# Substitutions in a nanobody against a Desulfurella ASCH domain protein

The starting design was a 125-residue nanobody (VHH) with no reliably predicted position on its target, an ASCH domain-containing protein from Desulfurella. All structures and binding outcomes here are predictions, with no experimental measurements behind them.

Target sequence: MIAKENLKTIICQKAQDLEVGQYLDIRSYKRNRSVLLVRLQDSYRLIENGFRKLDINLDFDGLKAILKIIERIEFPRSHTIRIYKMDNFDETKMNLKRKKL

Starting nanobody: QVQLVESGGGSVQAGGSLRLSCVASGDTFSIYRVGWFRQAPGKEREGVAALLPLVDKTYYADSVKGRFTVSLDNAKNTVYLQMNSLKPEDTALYYCAASTVLFGGFRPASRYDYWGQGTQVTVSA

Predicted complex (target, then binder):
């Protein structure tokens, strides 16, 4: 559980510690909105599923740029944000409209 | 496939202004970064400005900061470079470029996937 004021700092720190295939699951306190951040070889995949739907690739500096917007859109009144480090991202369980591997 | 077409180049005297346009067509919804580059004769191509529309961020080279402004017209799929207080040193072939990856910061030309053919800007003393 992370206070909103520290969201960008904590997410950036945890993102740098991810191994390829690991991901962060970032949720509102009520778990009704989510942002997933998947570590790729030289980048990240960010999947936003809340008030907005987004599925994009970005680098670490791009992550820093988008987190301010994500905080405003997905966590506008949240005092506490849930962050879980997960292994083995599985696209087939995410109900995404993309080709499966 | 994305196509980029620049326009708006020309000749102007020092202190003048020009607005360059970069019209994008094709699969434009996959574009997350647009950059402006320039290359003067005998020099390396250098980054001038960049726009990240999704996060409303812009970046500028120090040499143009305060004089150039990059902007987007989503309805026209057009990125503009407004160039004010032009100097002879701004004389170059100007290119727009696009990337399918949301890079932050200023990035070299090699990180861009699509390129226009360029438009010439000439600033006389």
């Amino acid at each position: 559980m992370i206070a909103k004021e520290n969201l960008k700092t904590i997410i950036c720190q945890k993102a740098q510690d991810l191994e390829v295939g690991q991901y962060l699951d970032i949720r509102s306190y009520k778990r009704n909105r989510s942002v997933l951040l998947v570590r790729l070889q030289d980048s990240y995949r960010l999947i936003e599923n809340g008030f907005r739907k987004l599925d994009i690739n970005l680098d670490f500096d791009g992550l820093k740029a988008i987190l301010k917007i994500i905080e405003r859109i997905e966590f506008p009144r949240s005092h506490t944000i849930r962050i879980y480090k997960m292994d083995n991202f599985d696209e087939t369980k995410m109900n995404l409209k993309r080709k499966k591997l | 496939q994305v196509q980029l077409v620049e326009s708006g180049g020309g000749s102007v005297q020092a202190g003048g202004s020009l607005r360059l346009s970069c019209v994008a067509s094709g699969d434009t919804f996959s574009i997350y970064r647009v950059g402006w580059f320039r290359q003067a004769p005998g020099k390396e191509r250098e980054g001038v400005a960049a726009l990240l529309p999704l996060v409303d961020k812009t970046y500028y080279a120090d040499s143009v900061k305060g004089r150039f402004t990059v902007s987007l017209d989503n309805a026209k799929n057009t990125v503009y470079l407004q160039m004010n207080s032009l100097k002879p040193e701004d004389t170059a072939l100007y290119y727009c470029a696009a990337s399918t990856v949301l890079f932050g910061g200023f990035r070299p030309a090699s990180r861009y996937d699509y390129w226009g053919q360029g438009t010439q800007v000439t600033v006389s003393a």

Residues are numbered sequentially along each chain, not by an antibody scheme. Each design was built on and compared with the reference, meaning the best design up to that point. Substitutions always refer to the binder.

## 1. G104Q

The computed result for G104Q was weaker binding. The substitution added a polar side chain to CDR3 where glycine had left the backbone flexible. Neither version settled into a dependable pose, so no contact explained the loss.

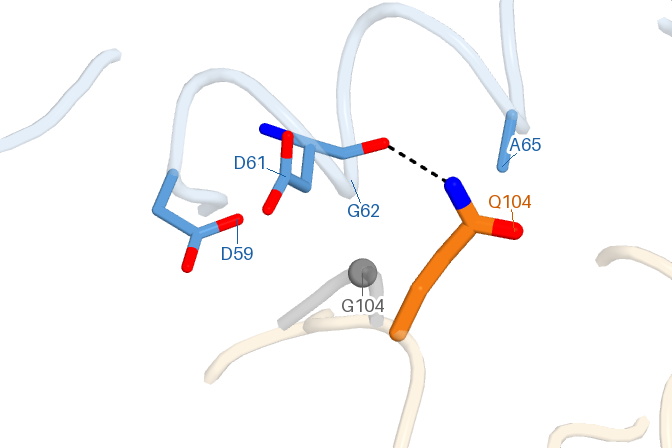
G104Q near target D59, D61, G62 and A65, with the old side chain gray, the new one orange and target residues blue. Only one of the repeated predictions is pictured each time, with dashes for its possible hydrogen bonds; the description keeps to bonds found in a majority of the models.

## 2. Y59G

Carrying Y59G, the binder was predicted to bind about as well as the reference. Removing this aromatic side chain from CDR2 left the placement just as uncertain, and the tyrosine was kept.

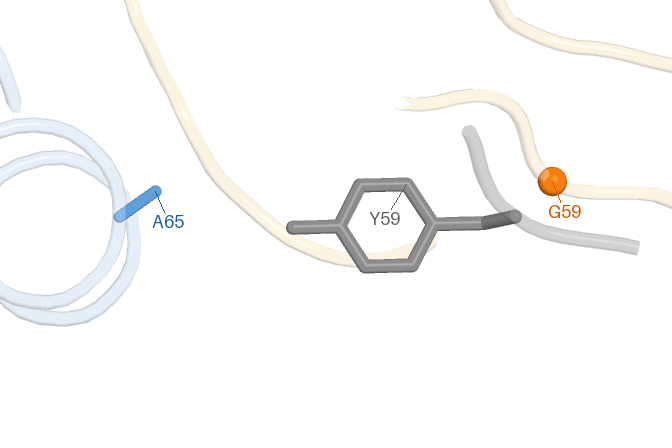
Y59G with target A65.

## 3. G104Y

When G104Y was introduced, predicted binding weakened, and the pose remained unresolved. Both glutamine and tyrosine had now fared worse than glycine, suggesting that this part of CDR3 needed flexibility or had little room for a side chain.

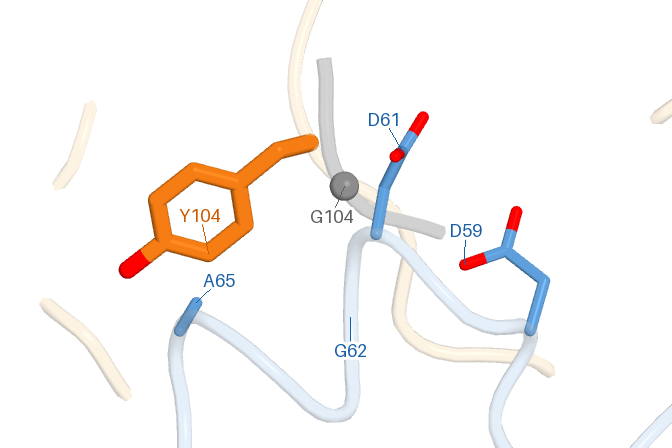
G104Y with target D59, D61, G62 and A65.

## 4. L102N

The L102N variant was modelled to bind less tightly than the reference. It replaced a hydrophobic CDR3 side chain with a smaller, polar amide. Lost nonpolar surface was a possible cause, but there was no trustworthy pose to confirm it.

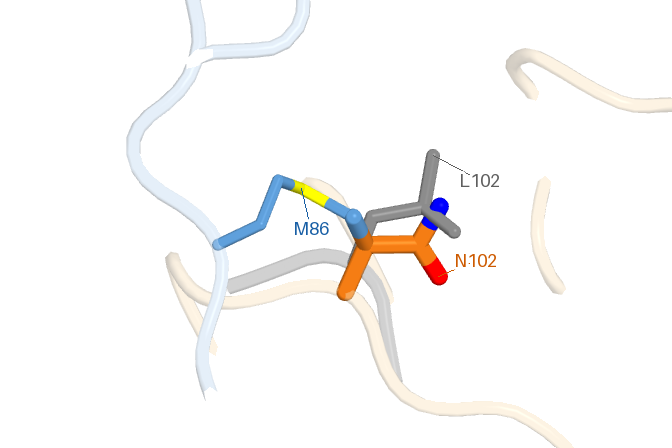
L102N with target M86, the old binder laid onto the new pose.

## 5. L54G and R107Q

Introducing L54G and R107Q decreased the predicted affinity. The pair removed a hydrophobic side chain from CDR2 and a positive charge from CDR3. The binder still lacked a defined position, and the two effects could not be separated.

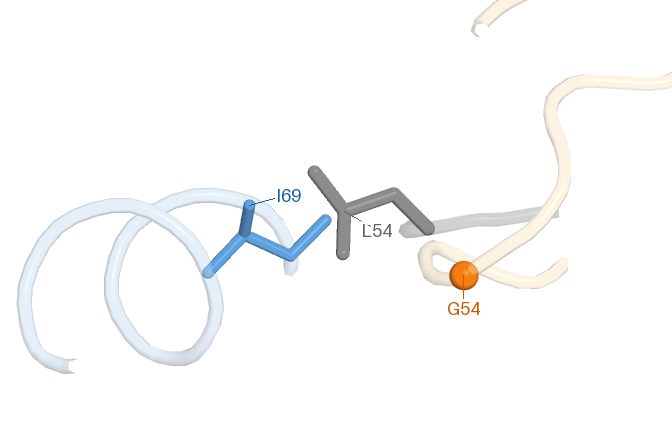
L54G with target I69, the old binder laid onto the new pose.

## 6. L102T

For L102T, the calculation gave weaker binding, again without a reliable pose. Like asparagine, threonine made this CDR3 position smaller and more polar, so either property could have mattered.

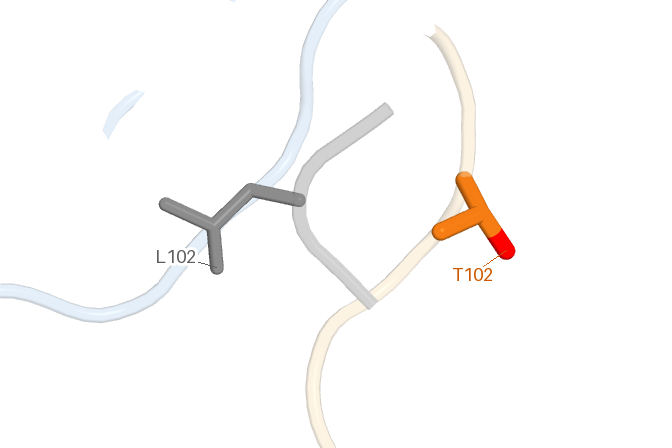
L102T, the old binder laid onto the new pose, with no target residue close enough to draw.

## 7. L102V

With L102V, the binder was expected to bind worse than the reference. Valine is hydrophobic but shorter than leucine and branched closer to the backbone. Although the placement stayed uncertain, the result suggested that leucine's reach or shape mattered beyond its hydrophobicity.

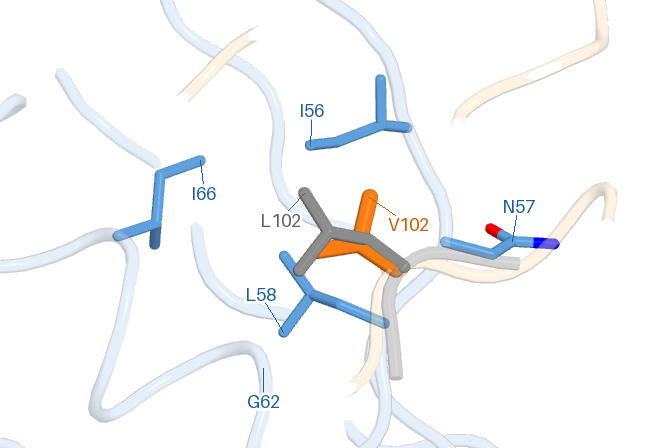
L102V with target I56, N57, L58, G62 and I66.

## 8. F103L

When F103L was introduced, predicted binding improved greatly. The binder now adopted a well-defined pose, with L103 in CDR3 resting against D59 in a target loop. That contact alone seemed too modest to explain the gain. Perhaps the smaller leucine let CDR3 sit where the rigid phenyl ring had not. This design became the reference.

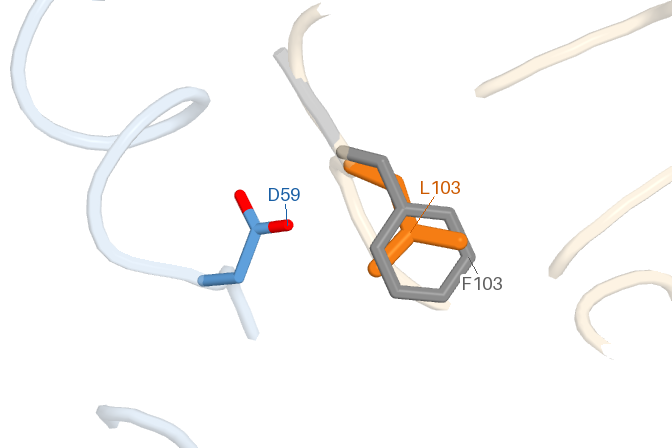
F103L with target D59.

## 9. K57R and F106K

The variant with K57R and F106K was predicted to bind more tightly than the reference. In CDR2, K57 had made no lasting contact, whereas R57 lay against A65 on a target helix. CDR3 position 106 had no consistent partner as either phenylalanine or lysine.

Arginine's longer reach may have helped, as may replacing a hydrophobic ring with a residue better suited to water. Neither effect was isolated, and both substitutions were carried forward.

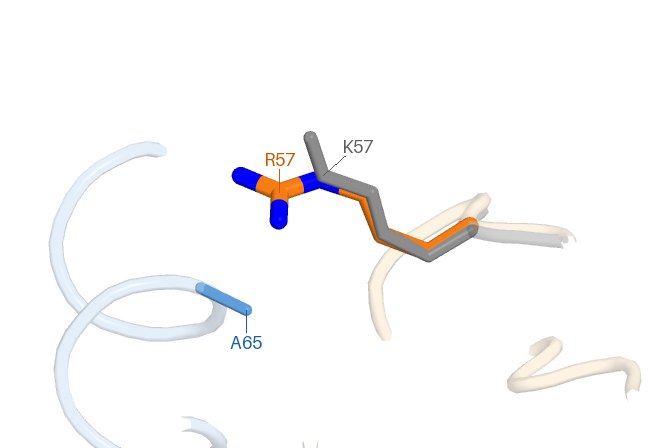
K57R with target A65.

## 10. L102Y and L103Y

Introducing L102Y and L103Y sharply decreased the predicted affinity, and the defined pose was lost. Binder L102 had nestled among target I56, L58, G62 and I66 while forming backbone-to-backbone hydrogen bonds with target N57 and D59. Binder L103 had leaned on target D59.

Two bulky rings probably could not fit while preserving that close backbone pairing, though either might have been responsible. This snug, largely nonpolar site also offered a reason why shorter or more polar residues at 102 had fared worse.

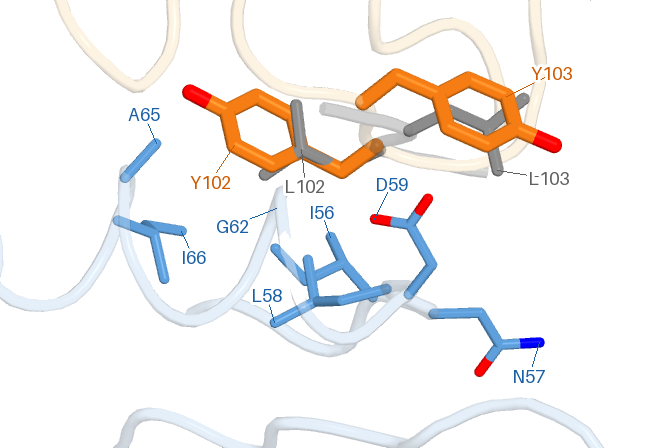
L102Y and L103Y with target I56, N57, L58, D59, G62, A65 and I66.

## 11. A109P

Computed binding for A109P was essentially unaltered. Neither residue at this CDR3 position made sustained contact with the target, and the loop apparently tolerated proline's backbone restriction. Alanine was retained.

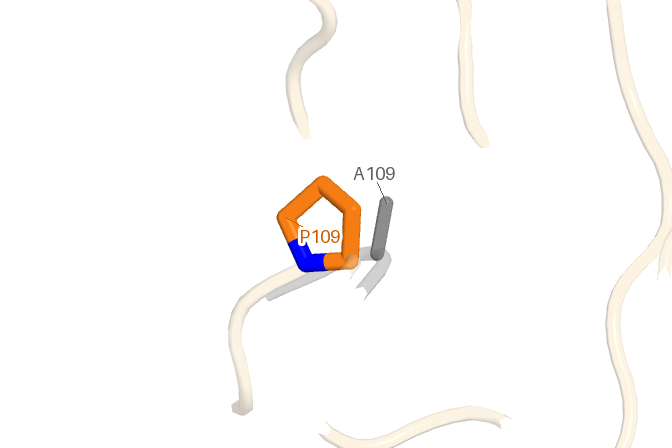
A109P, with no target residue close enough to draw.

## 12. Y32H

Carrying Y32H, the binder was predicted to bind better than the reference. Both tyrosine and histidine at this CDR1 position sat against I56 on a target strand, so the contacts did not explain the gain. The smaller ring may simply have fitted more comfortably. H32 joined the reference.

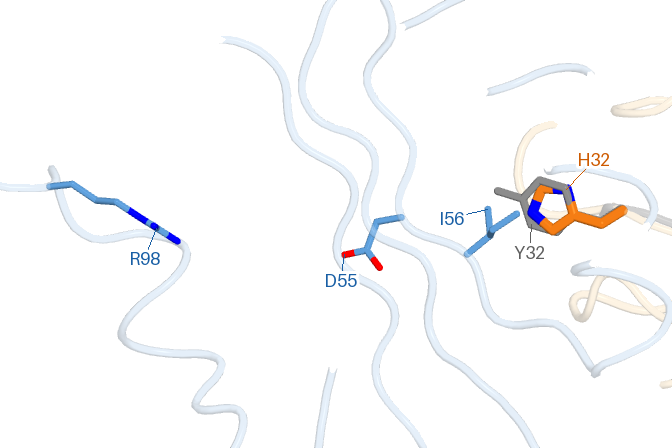
Y32H with target D55, I56 and R98.

## 13. L54M and G105F

When L54M and G105F were introduced, modelled binding weakened greatly, and the binder no longer had a reliable placement. Binder L54 in CDR2 had pressed against the target's own L54 and I66, while G105 in CDR3 had only grazed target D61.

Methionine kept the hydrophobic character but changed the shape, and phenylalanine added a large ring near an acidic residue. Either could have upset the fit.

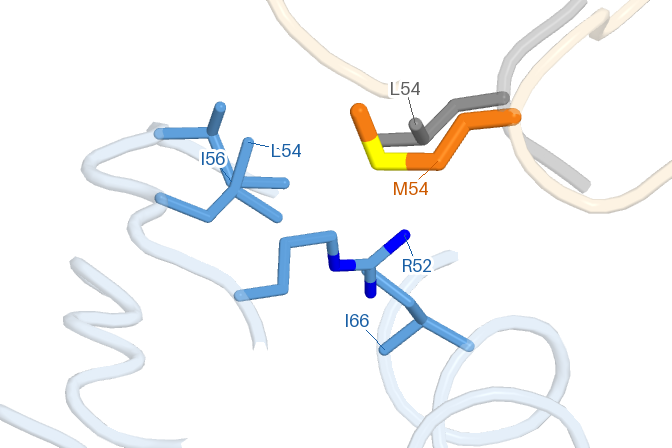
L54M with target R52, L54, I56 and I66.

## 14. L54D

The L54D variant was predicted to bind less tightly than the reference. Where leucine had packed against target L54 and I66, aspartate merely brushed target L54 and I69. Binder L102 also lost its contact with target I66.

A short, charged side chain is costly to bury against nonpolar residues. The change at L102 suggested that CDR2 also helped to keep CDR3 seated.

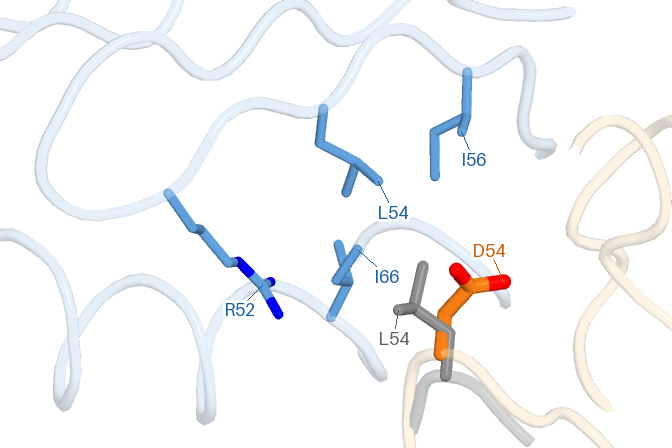
L54D with target R52, L54, I56 and I66.

## 15. L54K and R57L

Introducing L54K and R57L greatly decreased the computed affinity. Binder K54 still lay against target L54 but lost target I66, and L57 only skimmed target A65, where arginine had packed. Binder L102 again lost contact with target I66.

Lysine's hydrocarbon stem may have partly stood in for leucine, but its charge suited the patch poorly. The shorter residue at 57 may have added to the loss, though its share was unknown.

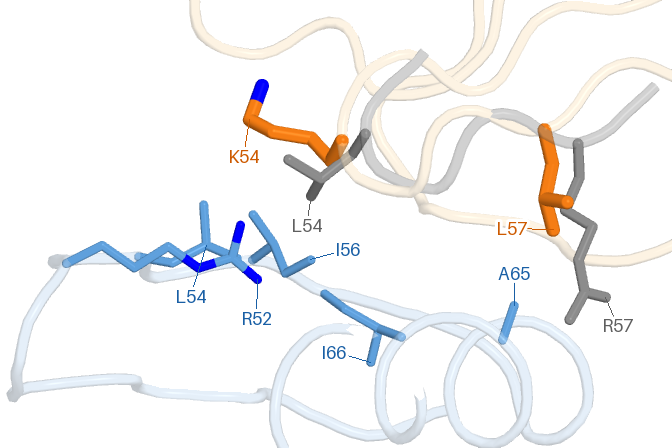
L54K and R57L with target R52, L54, I56, A65 and I66.

## 16. L54F and G104Y

The prediction for L54F with G104Y was much weaker binding, with no dependable pose. In the reference, binder L54 had contacted target L54 and I66, and the backbone of binder G104 had hydrogen-bonded to target D59.

Tyrosine may have disturbed the loop shape needed for that bond, consistent with its earlier result on the starting design. Phenylalanine may have been too bulky at 54, but it was not tried alone.

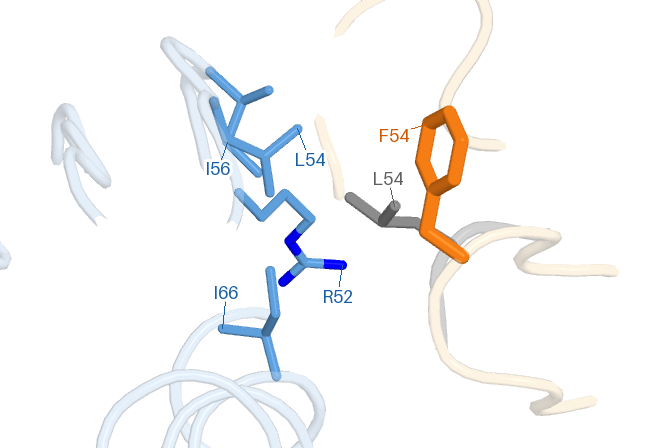
L54F with target R52, L54, I56 and I66, the variant laid onto the earlier design's pose.

## 17. V101T and K106F

With V101T and K106F, the binder was predicted to bind worse than the reference. In CDR3, T101 kept valine's contacts with target N57 and L58, and position 106 still had no regular partner, so the contacts did not account for the decline.

Threonine's hydroxyl may have suited target L58 less well than valine's methyl. Alternatively, restoring F106 may have undone part of the gain in design 9.

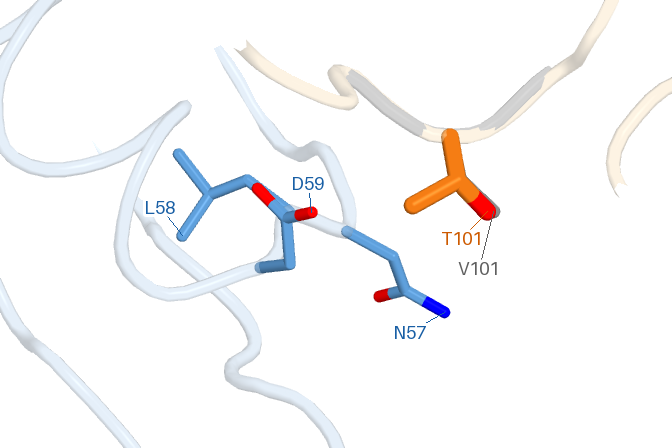
V101T with target N57, L58 and D59.

## The best design

Design 12 was the best overall, carrying Y32H, K57R, F103L and F106K. It had a confidently modelled interface and was predicted to bind far better than the starting nanobody.

Final sequence: QVQLVESGGGSVQAGGSLRLSCVASGDTFSIHRVGWFRQAPGKEREGVAALLPLVDRTYYADSVKGRFTVSLDNAKNTVYLQMNSLKPEDTALYYCAASTVLLGGKRPASRYDYWGQGTQVTVSA

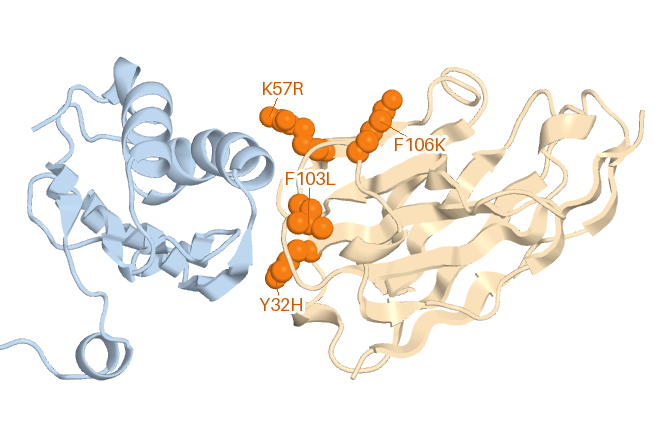
The whole final complex, with the target pale blue, the binder pale orange and side chains that differ from the start as orange spheres.

## What this target wants from a binder

The predictions favored covering the nonpolar surface between the target's strand residues L54, I56 and L58 and its helix residues G62, A65, I66 and I69. Binder L102 was central, combining a well-sized aliphatic side chain with backbone hydrogen bonds to target N57 and D59. Beside it, the models preferred leucine to phenylalanine at 103 and favored glycine at 104, whose backbone bonded to target D59. Binder V101 covered target N57 and L58, and binder R107 supplied a positive charge for salt bridges with target D59 and D61.

In CDR2, the favored arrangement had a leucine at 54 against target L54 and I66, the untested hydrophobic V55 against target A65, I66 and I69, and a long arginine at 57 reaching target A65. In CDR1, histidine at 32 was preferred to tyrosine against target I56.

The predictions argued against shorter or polar residues at binder position 102, charge at 54, and glutamine or tyrosine at 104. Aromatic rings at 54, 102 and 105 accompanied large predicted losses, but only in paired substitutions, so their individual effects remained uncertain.